Reading an Antibody Interface, One Substitution at a Time

The target is a DUF5678 domain-containing protein from Protostomia, possibly one domain of a longer chain: MPKAFDLPARRDEFLNYAKNHPDTLWVKKNNEHRGIKIQSVKTIDLSDKNSFIQEYLSHPFLIDNR

The starting binder is an antibody Fv made of VH and VL, each numbered sequentially from its own first residue: VH: QVQLQQSGPDVVRPGVSVKISCKGSGYSITYVQMHWVKQSHAKSLEWIGVILLPINYLKYNQKFKGKAAITVDKSSSTAYLELARLTSEDSAIYYCASQGVNTAMDYWGQGTSVTVSS VL: DIVLTQSPATLSVTPGDSVSLSCRASQTVRNDLHWYQQKSHESPRLLIKYATTLESGIPSRFSGSGSGTDFTLSINSVETEDFGMYFCQQDYYYPYTFGAGTKLELK

Modelled complex:
């Protein structure tokens, strides 16, 4: 199940989780009018009230090889 | 490197429908936001809508609801735009464009010309 | 819908001139304002994302500024390959919208 965090209530939980998963990408859902973006934790604006951050299941960067 | 290859131009009669394809290469387009954009004139760009499959998200500009349908075939990494009940007002160039991480629409297809002739 | 008003509609210059293109939003889009170039017979090309961030591969003579409702694209010392259309676009609110464009042309 993808991890998800209601904001602002679970902001500290999100930051702690994201600190330990720095390669994880996220989508932020506000009301239905705001544009959805695929972002890293560094670029997400956490000041929006009544928003929801959901783990975006993607790992194209770990193509493996060495 | 992402490349978006669109289907060739269509000349069609009023009242029929057309389906435009946009094939991604370089990696799967199912992991980005795929947008469709209409350009009626050199200056007139209109956003049609977006699909983002991993979260089951599909959003249309209300202007195009009932006109446009956006779908994706995962197995071929191809997005589609279907335009219904065409009129001369639908004659335009249609672009697919992808939006990746921390960015805007950074990759664009070459455009597909649709001409509705009576 | 957020209306993006670009001005001027046409800007006639000689190579070497420095120019500024304006985009004004009808309500705040914070920094979710992007600039594209479209040359004749080509697809749009991303130049500036998030108002100020230069896209990889774009010459440093291009820069963006502004936030909220007033945005500027600047070209320092225009080159002949810069002629074409320039569009601003916002992705803060649905529907996403574009300005009508500024045509940069040889004087």
């Amino acid at each position: 199940m993808p991890k998800a965090f209601d904001l602002p209530a679970r902001r500290d939980e999100f930051l702690n989780y994201a600190k330990n998963h720095p390669d994880t990408l996220w989508v932020k859902k506000n009301n239905e009018h705001r544009g959805i973006k695929i972002q890293s934790v560094k670029t997400i604006d956490l000041s929006d009230k009544n928003s929801f951050i959901q783990e975006y299941l993607s790992h194209p960067f770990l193509i493996d090889n060495r | 490197q992402v490349q978006l290859q669109q289907s060739g131009p269509d000349v069609v009669r009023p009242g029929v429908s057309v389906k435009i394809s946009c094939k991604g290469s370089g990696y799967s387009i199912t992991y980005v936001q795929m947008h469709w954009v209409k350009q009626s004139h050199a200056k007139s760009l209109e956003w049609i809508g977006v699909i983002l499959l991993p979260i089951n998200y599909l959003k249309y500009n209300q202007k195009f609801k009932g006109k446009a349908a956006i779908t994706v075939d995962k197995s071929s990494s191809t997005a589609y735009l279907e335009l219904a009940r065409l009129t001369s007002e639908d004659s335009a160039i249609y672009y697919c464009a992808s939006q990746g991480v921390n960015t805007a629409m950074d990759y664009w297809g070459q455009g597909t010309s649709v001409t509705v002739s009576s | 819908d957020i209306v993006l008003t670009q001005s001027p509609a046409t800007l006639s210059v000689t190579p070497g001139d420095s120019v500024s293109l304006s985009c004004r939003a009808s309500q705040t889009v914070r920094n979710d304002l992007h600039w594209y170039q479209q040359k004749s017979h080509e697809s749009p090309r991303l130049l500036i994302k998030y108002a100020t961030t230069l896209e990889s591969g774009i010459p440093s003579r291009f820069s963006g500024s502004g936030s909220g409702t007033d945005f500027t694209l600047s070209i320092n010392s225009v080159e002949t390959e810069d002629f074409g259309m320039y569009f601003c676009q916002q992705d803060y609110y649905y529907p996403y919208t574009f300005g009508a464009g500024t045509k940069l042309e040889l004087k």

Everything here is computed: structures and outcomes alike give a prediction model's view of the interface, and none of it is a laboratory measurement.

The first trial starts from this antibody as the reference and makes two substitutions together, L52M in VH and Y92F in VL. VH Leu52, in CDR-H2, rests against target Tyr56. VL Tyr92, in CDR-L3, lies against target Arg34 and pairs backbone to backbone with target Gly35. Does the L52M and Y92F variant bind the target more tightly than the reference does? Yes, more tightly, by prediction, and both substitutions are carried forward. VH Met52 now reaches target Ile36 and Ile38, while VL Phe92 keeps its old contacts and adds a backbone hydrogen bond to Arg34. Elsewhere, VL Arg30 gains a hydrogen bond to target Ser47, and VH Gln33 loses one to the backbone of Ile36. A likely reason is that methionine's long, nonpolar side chain suits the two isoleucines, but the trial cannot divide the credit between the two changes.

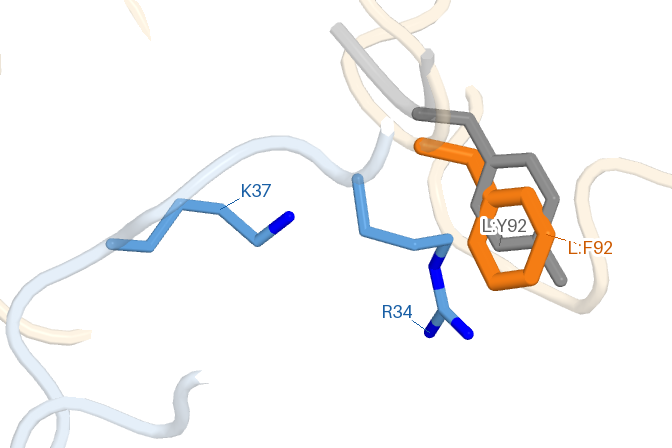
Y92F in VL, with the old side chain in gray, the new one in orange and target residues Arg34 and Lys37 in blue. Throughout, dashed lines are the polar contacts of just the one model drawn; the text goes by what most predictions agree on, which may be fewer bonds.

Next comes N102D in VH, a substitution in CDR-H3. In the reference, VH Asn102 pairs backbone to backbone with target Ile38. Its side chain hydrogen-bonds to the backbone of target Ser40 and to the side chains of Ser40 and Thr43, and it also rests against Thr43. Would you expect N102D to loosen this binder's hold on the target? No, the prediction is that it tightens it, and Asp102 joins the reference. All of those hydrogen bonds remain, and the side chain now also lies against target Gln39 and Ser40. Since this substitution is made alone, the gain belongs to it. The likely reason is charge: aspartate is nearly the same size as asparagine, but its negative charge can strengthen hydrogen bonds to polar groups like these.

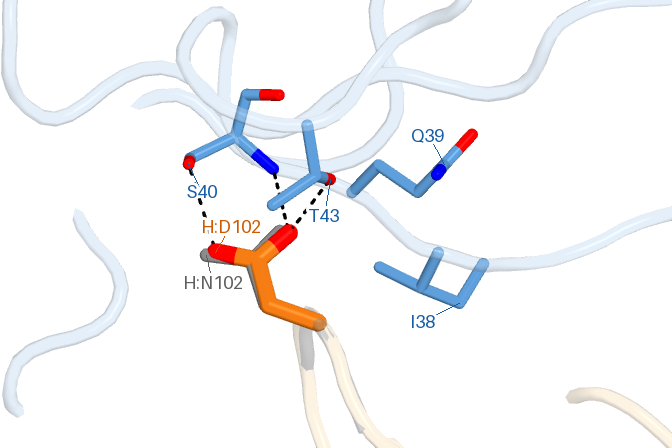
N102D in VH, with target residues Ile38, Gln39, Ser40 and Thr43.

The following trial makes Y27F in VH, which removes a single hydroxyl group from a residue in CDR-H1. VH Tyr27 sits against target Asp64, close to the end of the target chain. Please excuse the basic question, but what does Y27F do to affinity for the target? It leaves it alone, as far as the model can tell, so the reference keeps Tyr27. Phe27 rests against target Arg66 instead of Asp64. The tyrosine's hydroxyl shows no hydrogen bond to the target here, which probably explains why losing it costs nothing.

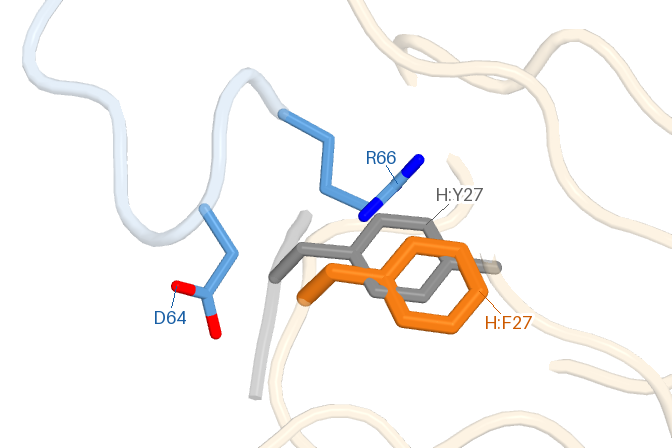
Y27F in VH, with target residues Asp64 and Arg66.

Still in CDR-H1, the next trial is Q33L in VH. In the reference, VH Gln33 lies against target Ile38. How does Q33L look for binding? Poor; predicted binding deteriorates, and Gln33 stays. This is instructive, because Leu33 touches more of the target than glutamine does, reaching Ile36, Lys37 and Ile38. Around it, VH Met52 shifts from Ile36 to Tyr56, and VH Tyr31 loses its contacts with Leu57 and Ile63. One possible reason is that leucine has no polar group with which to hydrogen-bond to the target backbone, as Gln33 does with Ile36 in the starting antibody. More greasy contact is not automatically better contact.

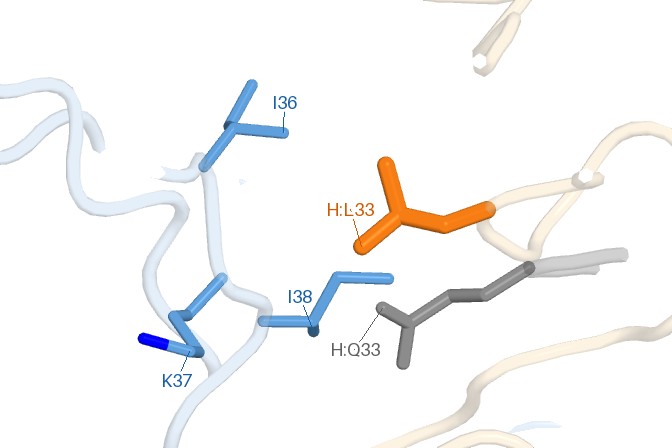
Q33L in VH, with target residues Ile36, Lys37 and Ile38.

Two VH substitutions come together in the next trial, I55N in CDR-H2 and S98R in CDR-H3. VH Ile55 rests against target Tyr56, and VH Ser98 only just meets target Arg66. Does the I55N and S98R variant bind the target more tightly than the reference does? No, less tightly, according to the prediction, and neither substitution is kept. Asn55 still lies against Tyr56, while Arg98 settles into no lasting contact. Nearby, VH Tyr31 trades Leu57 and Ile63 for Leu25 and Ser58. The new arginine brings a positive charge towards a region that already holds target Arg66, which may be part of the problem, but the pair cannot be separated here.

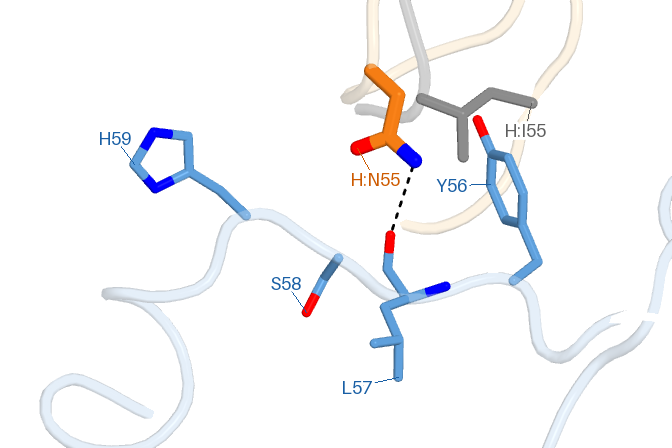
I55N in VH, with the old binder laid onto the new pose and target residues Tyr56, Leu57, Ser58 and His59.

S28T in VH is a smaller matter, adding one methyl group in CDR-H1. VH Ser28 has no lasting contact with the target. Would you expect S28T to loosen this binder's hold on the target? No, the predicted hold is unchanged, and Ser28 stays in the reference. Thr28 merely grazes target Leu62 and Ile63. In VL, Tyr50 gains a hydrogen bond to target Gln39 while Tyr94 gives up its contact with His33. The likeliest reading is that the added methyl group is too small, and too far out on the edge, to matter much.

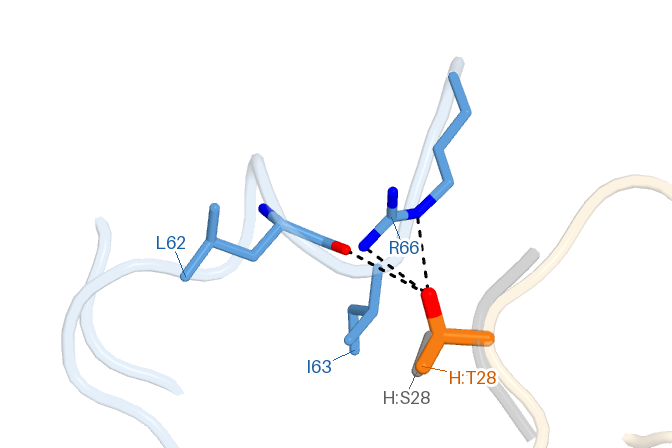
S28T in VH, with target residues Leu62, Ile63 and Arg66.

The next trial, Y31W in VH, puts a larger aromatic ring into CDR-H1. VH Tyr31 rests against target Leu57 and Ile63. Please excuse the basic question once more, but what does Y31W do to affinity for the target? By prediction, it leaves it alone, and Tyr31 remains. Yet Trp31 keeps no lasting contact with the target at all, while its neighbor VH Val32 picks up one with Ile38. The inference is that the tyrosine's contacts with Leu57 and Ile63 contribute little to the hold.

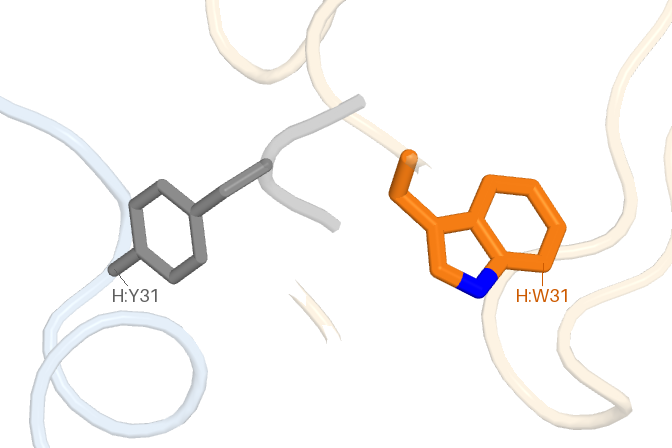
Y31W in VH, with the old binder laid onto the new pose and no target residue close enough to be drawn.

Two VH substitutions again arrive as a pair, M52K in CDR-H2 and S98R in CDR-H3. VH Met52 lies against target Ile36 and Ile38, and VH Ser98 just brushes Arg66. How does the M52K and S98R variant look for binding? Poor; binding is predicted to deteriorate, and the reference stands. Lys52 gains a side-chain hydrogen bond to the backbone of Ile36 and still touches that residue, but it loses Ile38. Arg98 again finds no lasting partner. A charged lysine is probably a worse match for two isoleucines than methionine is, though S98R may share the blame.

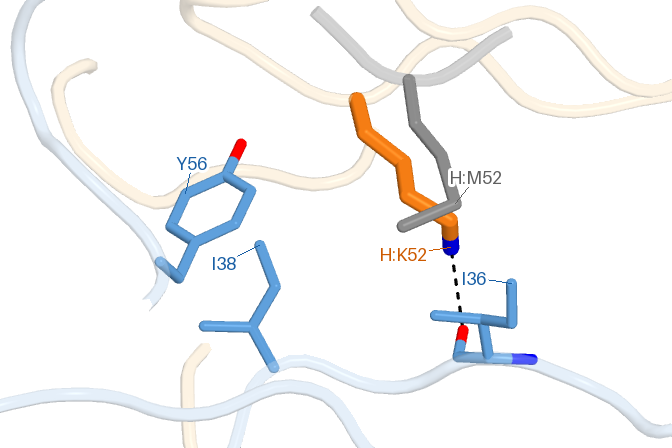
M52K in VH, with target residues Ile36, Ile38 and Tyr56.

Now two VH tyrosines become aspartates at once: Y31D in CDR-H1 and Y57D in CDR-H2. VH Tyr31 rests against target Leu57 and Ile63, and VH Tyr57 against target Ile36. Does the Y31D and Y57D variant bind the target more tightly than the reference does? Yes, more tightly, in the model's estimate, and both aspartates are carried forward. Asp31 forms a hydrogen bond to target Ser58, while Asp57 only skims Ile36. Around them, the backbone of VH Thr30 hydrogen-bonds to Tyr56, the side chain of VH Gln33 hydrogen-bonds to the backbone of Ile36, and VH Met52 adds Tyr56 to its contacts. A small, polar aspartate plausibly suits Ser58 better than a bulky ring does, but the share owed to each substitution is unknown.

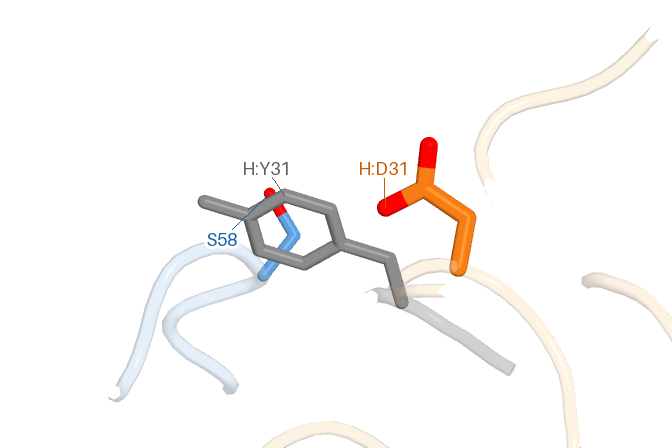
Y31D in VH, with the old binder laid onto the new pose and target residue Ser58.

The next trial returns to CDR-H3 with D102W in VH. VH Asp102, already carried forward, pairs with the backbone of target Ile38, hydrogen-bonds through its side chain to Ser40 and Thr43, and touches Gln39. Would you expect D102W to loosen this binder's hold on the target? Yes, it loosens, and the predicted loss is large, so Asp102 stays. Trp102 keeps the backbone pairing with Ile38 and lies against Lys37, Gln39 and Thr43, but the side-chain hydrogen bonds to Ser40 and Thr43 are gone. VL Arg30 also loses its hydrogen bond to Ser47. The likely reason is that a bulky, mostly nonpolar ring cannot replace a small, charged group in this polar spot.

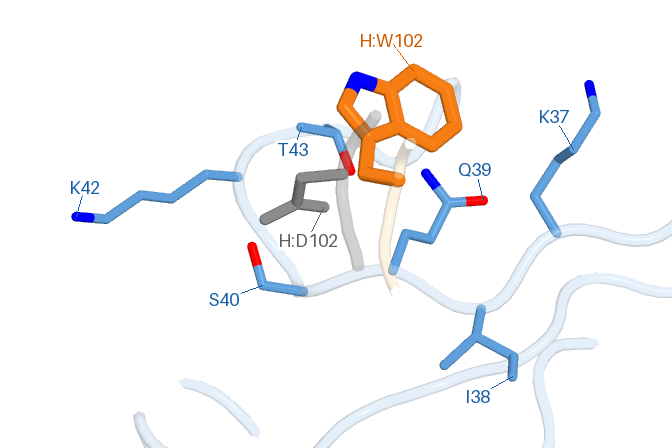
D102W in VH, with target residues Lys37, Ile38, Gln39, Ser40, Lys42 and Thr43.

In the light chain, the next trial is R30S, in CDR-L1. VL Arg30 forms salt bridges with target Asp45 and Asp48 and a hydrogen bond to Ser47, even though the like charges of target Lys28 and Arg34 are close by. And what does R30S do to affinity for the target? It reduces it, by a wide margin in the prediction, and Arg30 is retained. Ser30 manages only a hydrogen bond to Asp45. Because this is a single substitution, the loss is its own, and the missing positive charge opposite two aspartates is the probable cause.

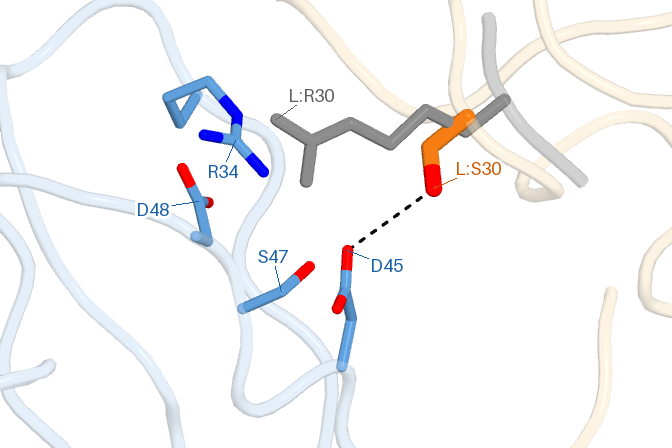
R30S in VL, with target residues Arg34, Asp45, Ser47 and Asp48.

Another VH pair follows, M52T in CDR-H2 with V101I in CDR-H3. VH Met52 now touches target Ile36, Ile38 and Tyr56, and VH Val101 rests against Leu25, Ile38 and Gln39. How does the M52T and V101I variant look for binding? Poor; predicted binding deteriorates badly, and neither substitution is adopted. Thr52 only skims Ile38 and Tyr56, whereas Ile101 touches the same three residues as valine did. The hydrogen bond between VH Asp31 and Ser58 disappears as well. Threonine is shorter than methionine and probably leaves the isoleucines poorly covered, but V101I cannot be cleared of blame.

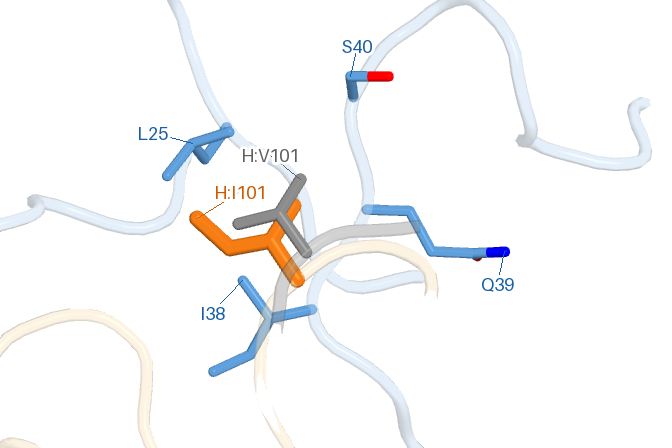
V101I in VH, with target residues Leu25, Ile38, Gln39 and Ser40.

D32F in VL replaces a charged residue of CDR-L1 with an aromatic one. VL Asp32 forms a salt bridge with target Lys37. Does the D32F variant bind the target more tightly than the reference does? No, less tightly, the model predicts, and Asp32 stays. Phe32 does lie against Lys37, but the salt bridge is lost, and so is the one between VL Asp91 and the same lysine. The probable reason is that contact with an uncharged ring does not make up for a negative charge facing a lysine.

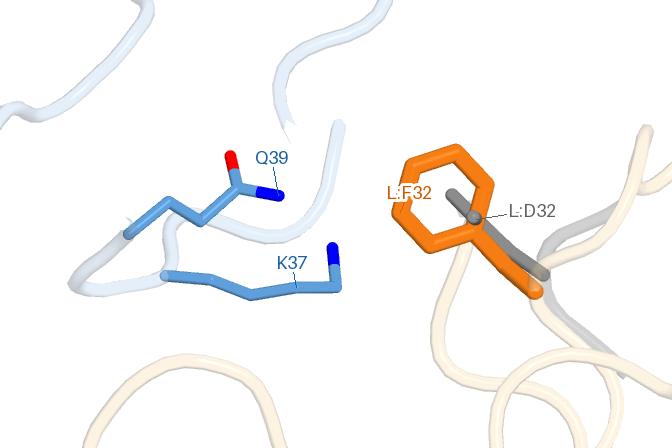
D32F in VL, with target residues Lys37 and Gln39.

T103P in VH changes a CDR-H3 residue right beside Asp102. VH Thr103 has no lasting contact with the target. Would you expect T103P to loosen this binder's hold on the target? Yes, it loosens, and by a large predicted margin, so Thr103 stays. Pro103 actually gains a contact with target Lys37, while Gln33 loses Ile38 and Asp102 loses Gln39. These modest shifts do not fully explain so large a drop. Proline restricts the backbone, so it may disturb the loop that presents Asp102.

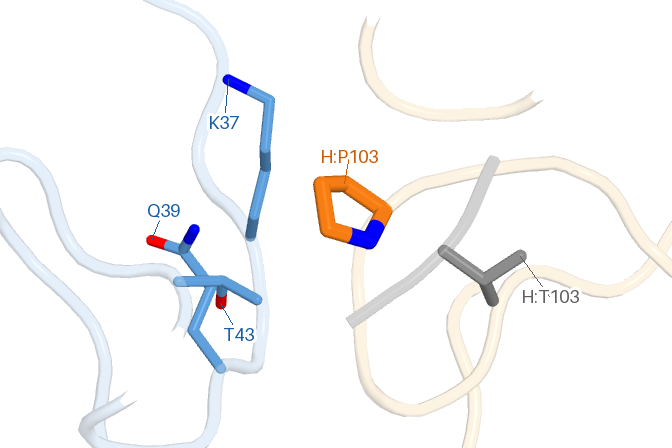
T103P in VH, with target residues Lys37, Gln39 and Thr43.

The next trial trims two neighboring tyrosines in CDR-L3 of VL, with Y93A and Y94T together. VL Tyr93 rests against target His33 and Arg34. VL Tyr94 pairs backbone to backbone with His33, lies against Arg34 and Gly35, and hydrogen-bonds through its side chain to the backbone of Ile36. What does this double substitution do to affinity for the target? It reduces it, sharply by prediction, and both tyrosines remain. Ala93 only skims the surface. Thr94 keeps the backbone pairing and hydrogen-bonds to the backbone of His33, but no longer reaches Ile36. Losing two large aromatic side chains likely strips away much of the contact, though the trial cannot say which one matters more.

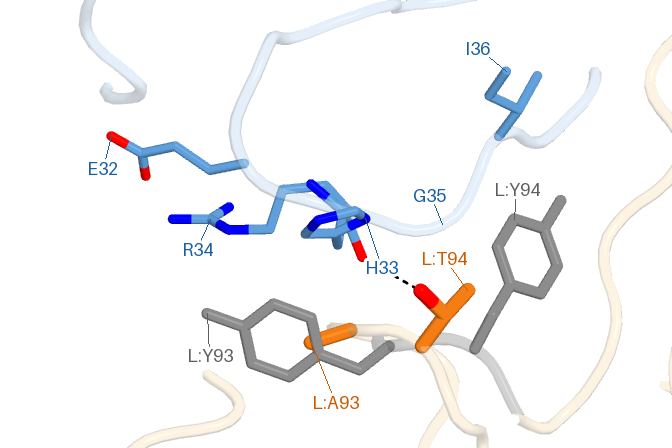
Y93A and Y94T in VL, with target residues Glu32, His33, Arg34, Gly35 and Ile36.

The best design overall is therefore the one that carries L52M, N102D, Y31D and Y57D in VH and Y92F in VL. It is predicted to bind far better than the starting antibody, with moderate confidence in its modelled interface: VH: QVQLQQSGPDVVRPGVSVKISCKGSGYSITDVQMHWVKQSHAKSLEWIGVIMLPINDLKYNQKFKGKAAITVDKSSSTAYLELARLTSEDSAIYYCASQGVDTAMDYWGQGTSVTVSS VL: DIVLTQSPATLSVTPGDSVSLSCRASQTVRNDLHWYQQKSHESPRLLIKYATTLESGIPSRFSGSGSGTDFTLSINSVETEDFGMYFCQQDFYYPYTFGAGTKLELK

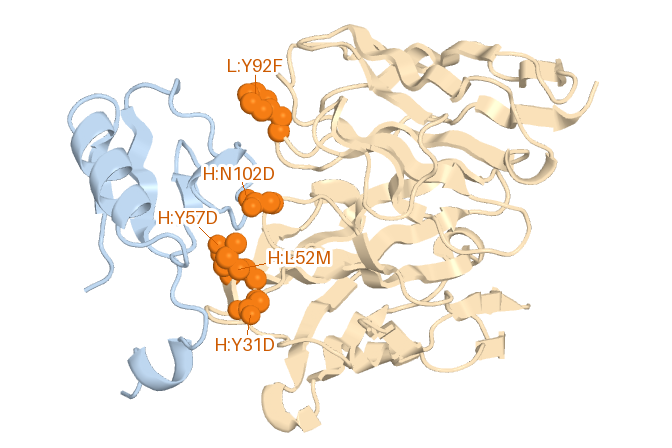
The whole final complex, with the target in pale blue, the binder in pale orange and the side chains that differ from the start as orange spheres.

What does this target want from a binder? The predictions favor matching its charges first. VL position 30 needs a positive side chain facing target Asp45 and Asp48, and VL position 32 needs a negative one facing Lys37. At VH position 102 they favor a small, negative, hydrogen-bonding side chain beside Ser40 and Thr43, and a bulky ring there is best avoided.

Between these points, VH position 52 appears to want a long, nonpolar side chain against Ile36 and Ile38. Methionine is present in every improved design, while lysine and threonine do worse, although each change there was tested with a partner. VH position 33 favors glutamine over leucine, and VL positions 93 and 94 favor keeping at least one tyrosine, and perhaps both, over His33 to Ile36.

The outer part of CDR-H1 is more forgiving. VH positions 27 and 28 accept small changes, and position 31 accepts tryptophan as readily as tyrosine. Aspartate at 31 looks favorable, but only in company with aspartate at 57. Finally, the predictions advise against proline at VH position 103, and they raise a suspicion, not a proof, against arginine at VH position 98, since both pairs containing it do worse.